# Mutational analysis of an antibody Fv directed at a stage 0 sporulation protein A homolog

The target was a stage 0 sporulation protein A homolog from Eubacteriales, possibly a single domain of that protein.

Target sequence: MRNIIIISKNDELKRQLTSILTCTGYPHIYSSYDCMKTLSLVYRLNPKLIIIDMELPSIIFNDLLKLFSQPMKKIMLFIAPHSDVDANILILIKKGYSHFVIHPITEQLLINQVKEIMDQDNS

Starting Fv sequence: VH: EVQLVESGGGVVQPGRSLRLSCAASGFELDFYYMHWVRQAPGKGLEWVAVISDDESKKYYADSVKGRFTISRDNSKSTLYLQMNNLRAEDTAVYYCARAKLRLLTGGGLRPTGARYWGQGTLVTVSS VL: QSVLTQPPSVSAAPGQKVTISCSGSSSNIGRDGVSWYQQLPGTAPKLLIYDNNKRPSGIPDRFSGSKSGTSATLGITGLQTGDEADYYCGTVPSRNSSMVFGGGTKLTVL

This is the structural model for those sequences.
Amino acid sequence: MRNIIIISKNDELKRQLTSILTCTGYPHIYSSYDCMKTLSLVYRLNPKLIIIDMELPSIIFNDLLKLFSQPMKKIMLFIAPHSDVDANILILIKKGYSHFVIHPITEQLLINQVKEIMDQDNS
Amino acid sequence: EVQLVESGGGVVQPGRSLRLSCAASGFELDFYYMHWVRQAPGKGLEWVAVISDDESKKYYADSVKGRFTISRDNSKSTLYLQMNNLRAEDTAVYYCARAKLRLLTGGGLRPTGARYWGQGTLVTVSS
Amino acid sequence: QSVLTQPPSVSAAPGQKVTISCSGSSSNIGRDGVSWYQQLPGTAPKLLIYDNNKRPSGIPDRFSGSKSGTSATLGITGLQTGDEADYYCGTVPSRNSSMVFGGGTKLTVL
Repeated sequence: MRNIIIISKNDELKRQLTSILTCTGYPHIYSSYDCMKTLSLVYRLNPKLIIIDMELPSIIFNDLLKLFSQPMKKIMLFIAPHSDVDANILILIKKGYSHFVIHPITEQLLINQVKEIMDQDNS
Repeated sequence: EVQLVESGGGVVQPGRSLRLSCAASGFELDFYYMHWVRQAPGKGLEWVAVISDDESKKYYADSVKGRFTISRDNSKSTLYLQMNNLRAEDTAVYYCARAKLRLLTGGGLRPTGARYWGQGTLVTVSS
Repeated sequence: QSVLTQPPSVSAAPGQKVTISCSGSSSNIGRDGVSWYQQLPGTAPKLLIYDNNKRPSGIPDRFSGSKSGTSATLGITGLQTGDEADYYCGTVPSRNSSMVFGGGTKLTVL
């Protein structure tokens, strides 16, 4: 079962992502923005993909990043609000996070990244 | 506040060497690509060299290849330009500049220009 | 001779609009994002526009940029005497992170 966790407080973004993922063959989608619920979901579901909204409040975003181990970095996909680089993006890249989709989101951009991540897990 | 301050310029004879420094403050130098750009008196801007954040990539203008070396010491927040075998045509104000970066889908970074510039330091190569 | 071509000078009256062109090729402007720099007399260059049409914080919206094919344009509305400066277009080639500048355009506000 290929479980996906979406971490965002933005209902419109969650609906957009869920619609695209469901229509392209990924129906097992769960959402959270709470650290404890996210930890519980990760433990129970063993997700193949975690999508994180970078517009989460910085305290929540930083606390969530502390939960993720080195193997989980390869299944993380970040939704960036724009292409301008700030210190937070640079820190993520220096720590080895490598999967990003930048607004505006299209089906093609999202699914290309999702497939890249999902195909890596088969090795 | 982001600041870049160049130093080390002066008057030298052709064939001699100079080392320029650029002191950076207000940001973490080790996250950024850095440029040297020069401007001869009364002329336009000419790119000289770029160095990646970790020094793994260095590129030079053809006019300075083999004579100039860009380097950095991230622990001292300092960028350098070693200029050897100087020629009269190297006479210019030398600026250091911090690259502006763009995030790409898939996680790549791409320079899109120079956001912050120092005040410049004058190098005059004259007999 | 510059890879990017700009007119050597332009002029306009205070309050008017002016445009400054930058012509390149498919291998630079046609491929890569365009930046614009202002250089006031005796000062360092200042970034006005990046990625064709984006303004960094602190740049007023009377400065605008556009790109069509292999040409780029800087637009300045509501000209002020303090806008009298040299203006450079530039690109960053994707292959080597270098910078390429145009020859510069002197703006005179009459």

Residues were numbered sequentially along each chain. The target site comprised a loop (S83 to D86), the following helix (A87 to K94) and a strand (F100 to I102), together with A80, S98, L109 and Q113. The heavy chain met the helix mainly through CDR-H1 and CDR-H2, and the loop and strand through CDR-H3, while the light chain approached the loop.

Each trial was compared with the baseline, the best design up to that point. All structures and outcomes were computational predictions, and none was tested experimentally.

## 1. Heavy-chain G113->A

With heavy-chain G113->A, the complex was predicted to form about as readily, and the baseline was retained. Neither residue made lasting contact with the target from this CDR-H3 position, which probably explained why an added methyl group mattered little.

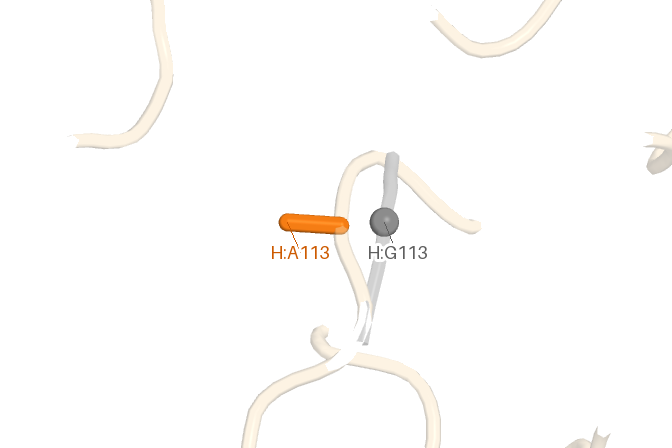
Heavy-chain G113->A, with the old side chain in gray and the new in orange; target residues, blue in close-ups, were too distant to draw. Throughout, dashed lines are the polar contacts of just the one model drawn; some don't hold up in repeat predictions, and the text doesn't count them.

## 2. Heavy-chain R102->N and light-chain K54->Q

Heavy-chain R102->N with light-chain K54->Q was expected to compromise binding severely. In the baseline, heavy-chain R102 lay against target S83, which light-chain K54 only grazed. The variant could not be placed reliably on the target. Removing two long, positive side chains near the loop bearing target D84 may have been costly, but their effects could not be separated.

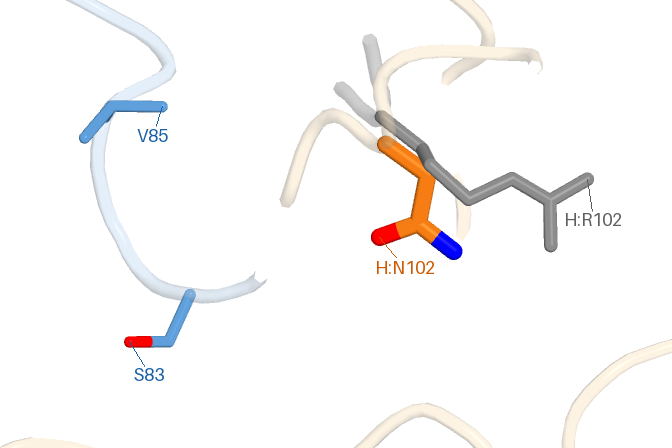
Heavy-chain R102->N with target S83 and V85.

## 3. Heavy-chain F31->R

Heavy-chain F31->R weakened predicted binding. The CDR-H1 phenylalanine had rested against target L90, I91 and K94, whereas arginine retained only I91. A positive side chain was probably ill suited to a nonpolar helical face bordered by a lysine.

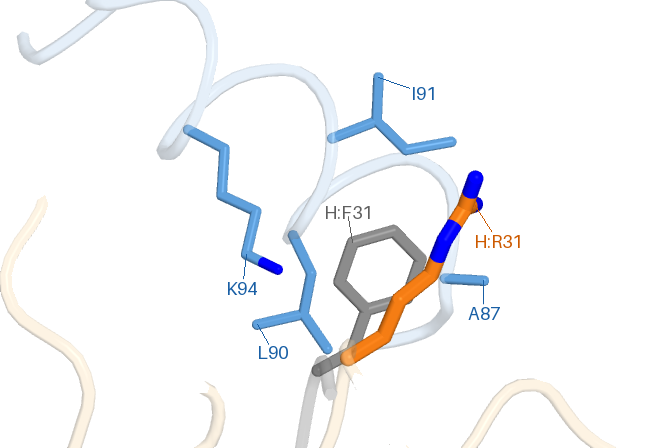
Heavy-chain F31->R with target A87, L90, I91 and K94.

## 4. Heavy-chain L101->T and R102->Q

The mutations were heavy-chain L101->T and R102->Q, and the modelled effect was a looser hold on the target. Heavy-chain T101 and Q102 preserved the respective contacts with target V85 and S83, and heavy-chain L109 gained one with target L90. The contacts therefore did not explain the decline, although lost nonpolar surface or positive charge may have contributed.

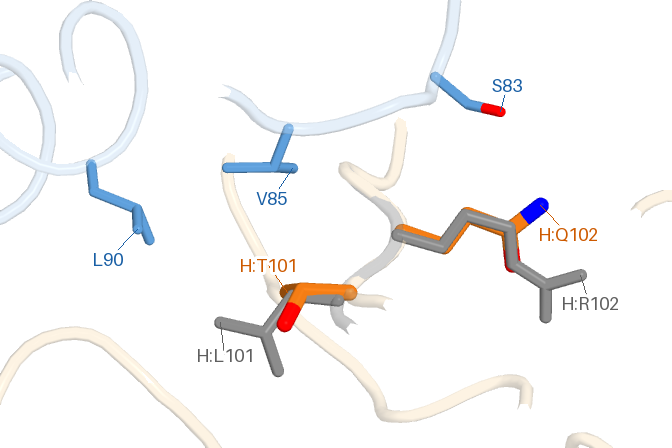
Heavy-chain L101->T and R102->Q with target S83, V85 and L90.

## 5. Heavy-chain L103->Y and G106->N

Following heavy-chain L103->Y and G106->N, the complex showed greatly impaired predicted binding. Heavy-chain L103 had nestled among target S83, I89, F100 and I102, its backbone hydrogen-bonded to that of S83. Heavy-chain G106 had formed a similar bond with target F100. No dependable binding arrangement emerged for the variant, suggesting that one or both enlarged side chains did not fit.

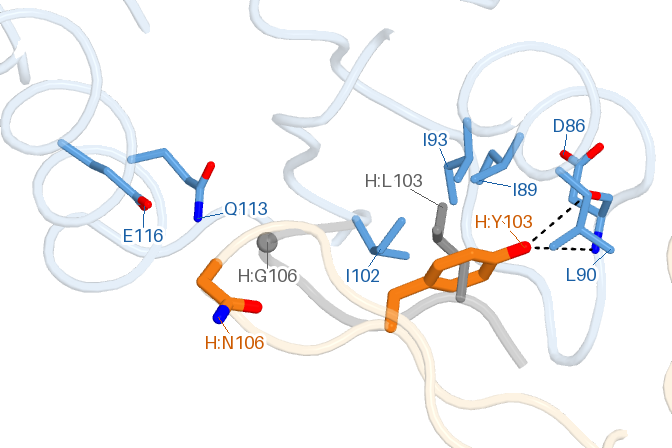
Heavy-chain L103->Y and G106->N with target residues including I89, I93, I102 and Q113.

## 6. Light-chain Y50->D

Benchmarked against the baseline, the light-chain Y50->D variant ranked far lower for predicted binding. This framework tyrosine had leaned against target D84 and hydrogen-bonded to it. The variant's position on the target was uncertain, but aspartate presumably sacrificed both interactions and brought a repelling negative charge toward D84.

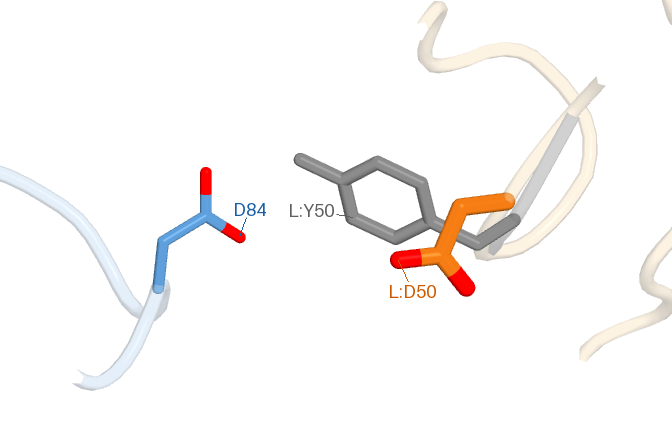
Light-chain Y50->D, superimposed on the earlier design's pose, with target D84.

## 7. Heavy-chain P111->I

With heavy-chain P111->I, the complex was predicted to form more readily, and this variant became the baseline. Neither residue touched the target consistently, so direct contacts offered no explanation. Releasing proline's backbone constraint may have allowed CDR-H3 to settle more favorably.

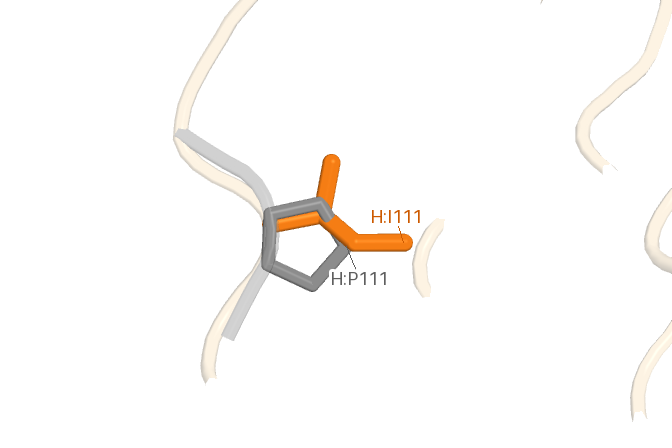
Heavy-chain P111->I, with no target residue near enough to draw.

## 8. Heavy-chain L103->Y

Heavy-chain L103->Y alone was expected to compromise binding severely. Whereas leucine had fitted against target S83, I89, F100 and I102, the tyrosine variant had no well-defined placement. This mutation was thus damaging without its partner from trial 5, probably because the largely nonpolar recess could not accept a bulky ring bearing a hydroxyl group.

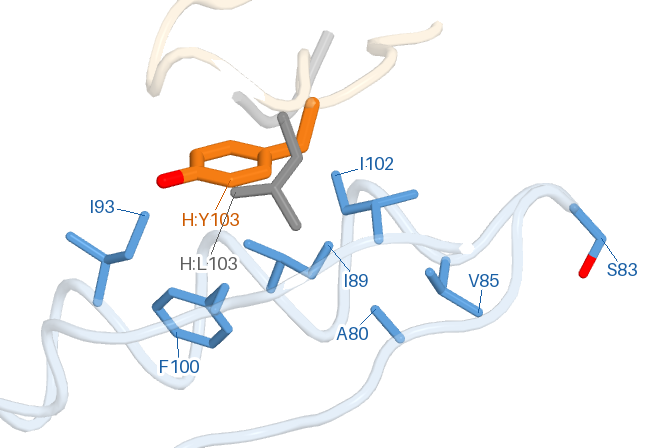
Heavy-chain L103->Y with target residues including S83, I89, F100 and I102.

## 9. Heavy-chain L101->Y and T105->P

Heavy-chain L101->Y with T105->P greatly weakened predicted binding. Tyrosine kept the contact with target V85 and added L90. Threonine had rested against target L109, but proline only brushed that residue and target F100, I102 and Q113. The backbone bond between heavy-chain G106 and target F100 disappeared, as did the close fit of light-chain Y50 against target D84.

Light-chain D51 no longer lay near the like charge of target D84, but any relief was evidently insufficient. CDR-H3 may have been displaced by either mutation or by both.

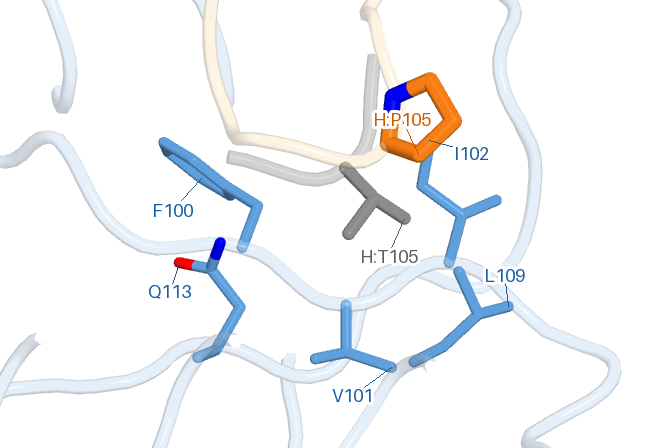
Heavy-chain T105->P with target F100, V101, I102, L109 and Q113.

## 10. Heavy-chain F31->R and R102->N

The mutations were heavy-chain F31->R and R102->N, and the modelled effect was a much looser hold. Phenylalanine had covered target L90, I91 and K94, and arginine had adjoined target S83; the variant's contacts could not be assigned reliably. F31->R had been unfavorable alone, and the larger decline here suggested an additional cost from R102->N, although the baselines differed.

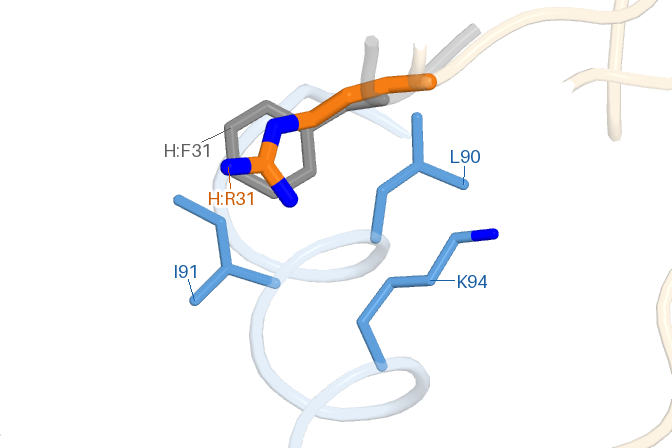
Heavy-chain F31->R with target L90, I91 and K94.

## 11. Heavy-chain G106->A

Following heavy-chain G106->A, the complex showed greatly impaired predicted binding. Alanine lost glycine's backbone hydrogen bond with target F100 and merely skimmed target S98. Heavy-chain T105 took over the bond but lost its contact with target L109. This shift suggested that the original pairing with the strand depended on glycine's small size or backbone freedom.

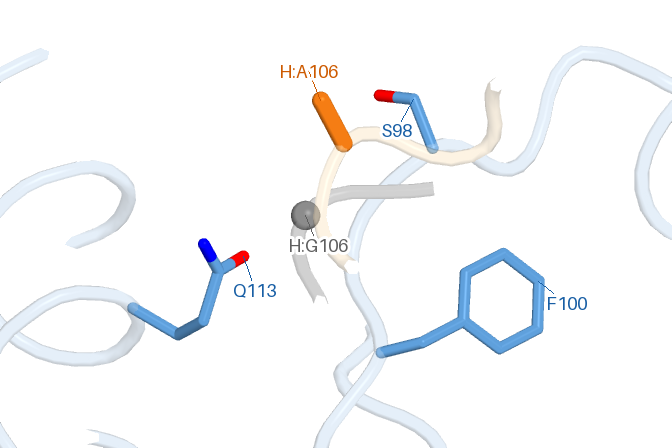
Heavy-chain G106->A with target S98, F100 and Q113.

## 12. Heavy-chain L103->I and G106->Q

Against the baseline, the variant carrying heavy-chain L103->I and G106->Q ranked far lower for predicted binding. The original residues had supplied backbone bonds to target S83 and F100 and occupied the recess beside target I89 and I102. No trustworthy arrangement replaced this one. Given trial 11, losing glycine could have sufficed, so tolerance for isoleucine remained unresolved.

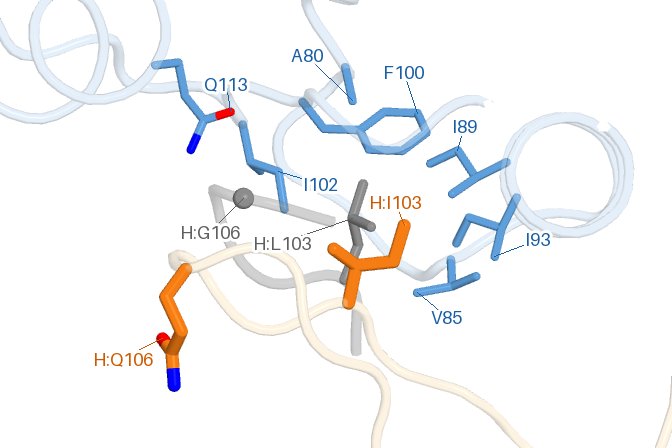
Heavy-chain L103->I and G106->Q with target residues including I89, F100, I102 and Q113.

## 13. Heavy-chain E28->D and F31->L

With heavy-chain E28->D and F31->L, the complex was predicted to form more readily, and both mutations joined P111->I in the baseline. Leucine preserved the contacts with target L90, I91 and K94 and added A87, while heavy-chain L109 gained contact with target L90. Neither acidic residue at heavy-chain position 28 engaged the target persistently. A better fit of leucine along the helix was a plausible explanation, but neither mutation was examined alone.

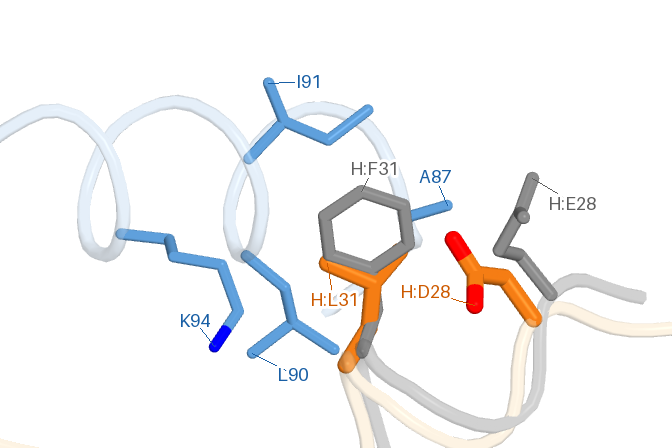
Heavy-chain F31->L and E28->D with target A87, L90, I91 and K94.

## 14. Heavy-chain L31->G and L104->V

Heavy-chain L31->G with L104->V was expected to compromise binding severely. Leucine at position 31 had spanned target A87, L90, I91 and K94, whereas glycine scarcely reached A87 and L90. At position 104, faint contact with target F100 and I102 narrowed to I102.

Heavy-chain D30 also lost its backbone hydrogen bond to target K94, and heavy-chain Y32 and L109 parted from target L90. New interactions with target V85, a backbone bond from heavy-chain L101 and a contact from heavy-chain L109, did not compensate. The losses clustered on the helix, implicating L31->G without isolating it.

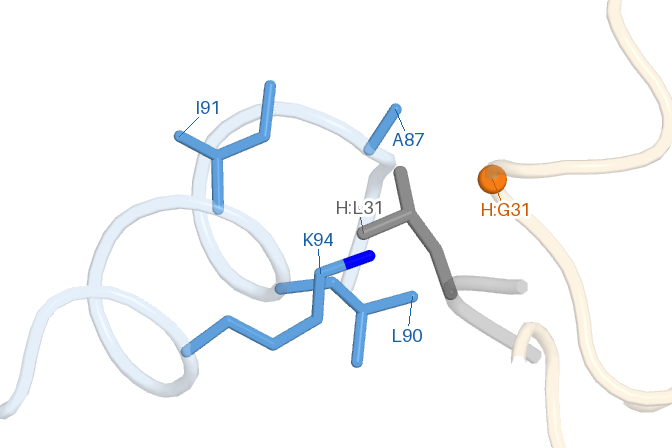
Heavy-chain L31->G with target A87, L90, I91 and K94.

## 15. Heavy-chain T105->P

Heavy-chain T105->P weakened predicted binding. In this baseline, threonine lay against target V101 and Q113 and hydrogen-bonded to the backbone of target I102. Proline gave up these interactions and replaced heavy-chain G106 as the backbone partner of target F100, while heavy-chain G107 bonded to the backbone of target S98. With neither a hydroxyl nor an amide hydrogen to donate, proline probably let the loop slip along the strand.

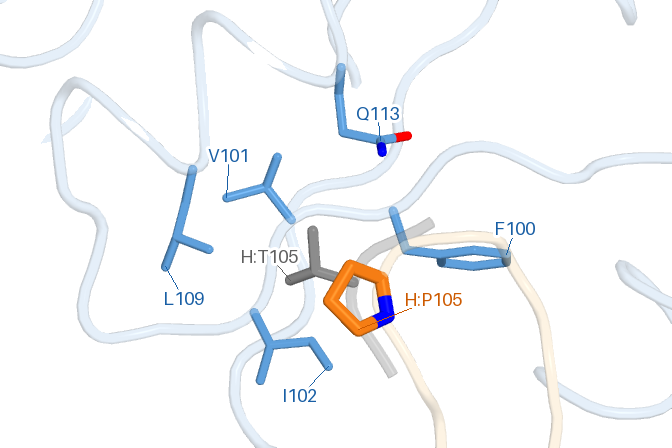
Heavy-chain T105->P with target F100, V101, I102, L109 and Q113.

## Final design and target preferences

The best design came from trial 13 and carried heavy-chain E28->D, F31->L and P111->I. It ranked far above the starting Fv for predicted binding, and its interface was modelled with moderate confidence.

Final Fv sequence: VH: EVQLVESGGGVVQPGRSLRLSCAASGFDLDLYYMHWVRQAPGKGLEWVAVISDDESKKYYADSVKGRFTISRDNSKSTLYLQMNNLRAEDTAVYYCARAKLRLLTGGGLRITGARYWGQGTLVTVSS VL: QSVLTQPPSVSAAPGQKVTISCSGSSSNIGRDGVSWYQQLPGTAPKLLIYDNNKRPSGIPDRFSGSKSGTSATLGITGLQTGDEADYYCGTVPSRNSSMVFGGGTKLTVL

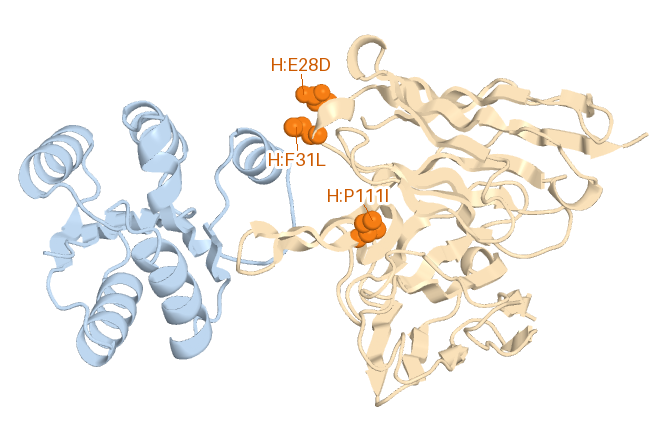
The final complex, with the target in pale blue, the binder in pale orange and side chains differing from the start as orange spheres.

Along the target helix, the predictions favored a substantial nonpolar side chain at heavy-chain position 31, leucine in the best design, supported by heavy-chain Y32 and L109 and a salt bridge from heavy-chain D53 to target K94. At the target loop, they favored retaining heavy-chain L101 and R102 beside V85 and S83, and the hydrogen-bonding light-chain Y50 beside D84. Target D84 also formed a salt bridge with heavy-chain K100, although light-chain D51 remained nearby as a possible source of repulsion.

At the strand, the predictions favored heavy-chain L103 for nonpolar fit, T105 for hydrogen bonding and G106 for close backbone pairing. Away from the interface, isoleucine was preferred to proline at heavy-chain position 111. The clearest choices to avoid were aspartate at light-chain position 50 and, in the heavy chain, arginine at 31, tyrosine at 103, proline at 105 and even a small side chain at 106.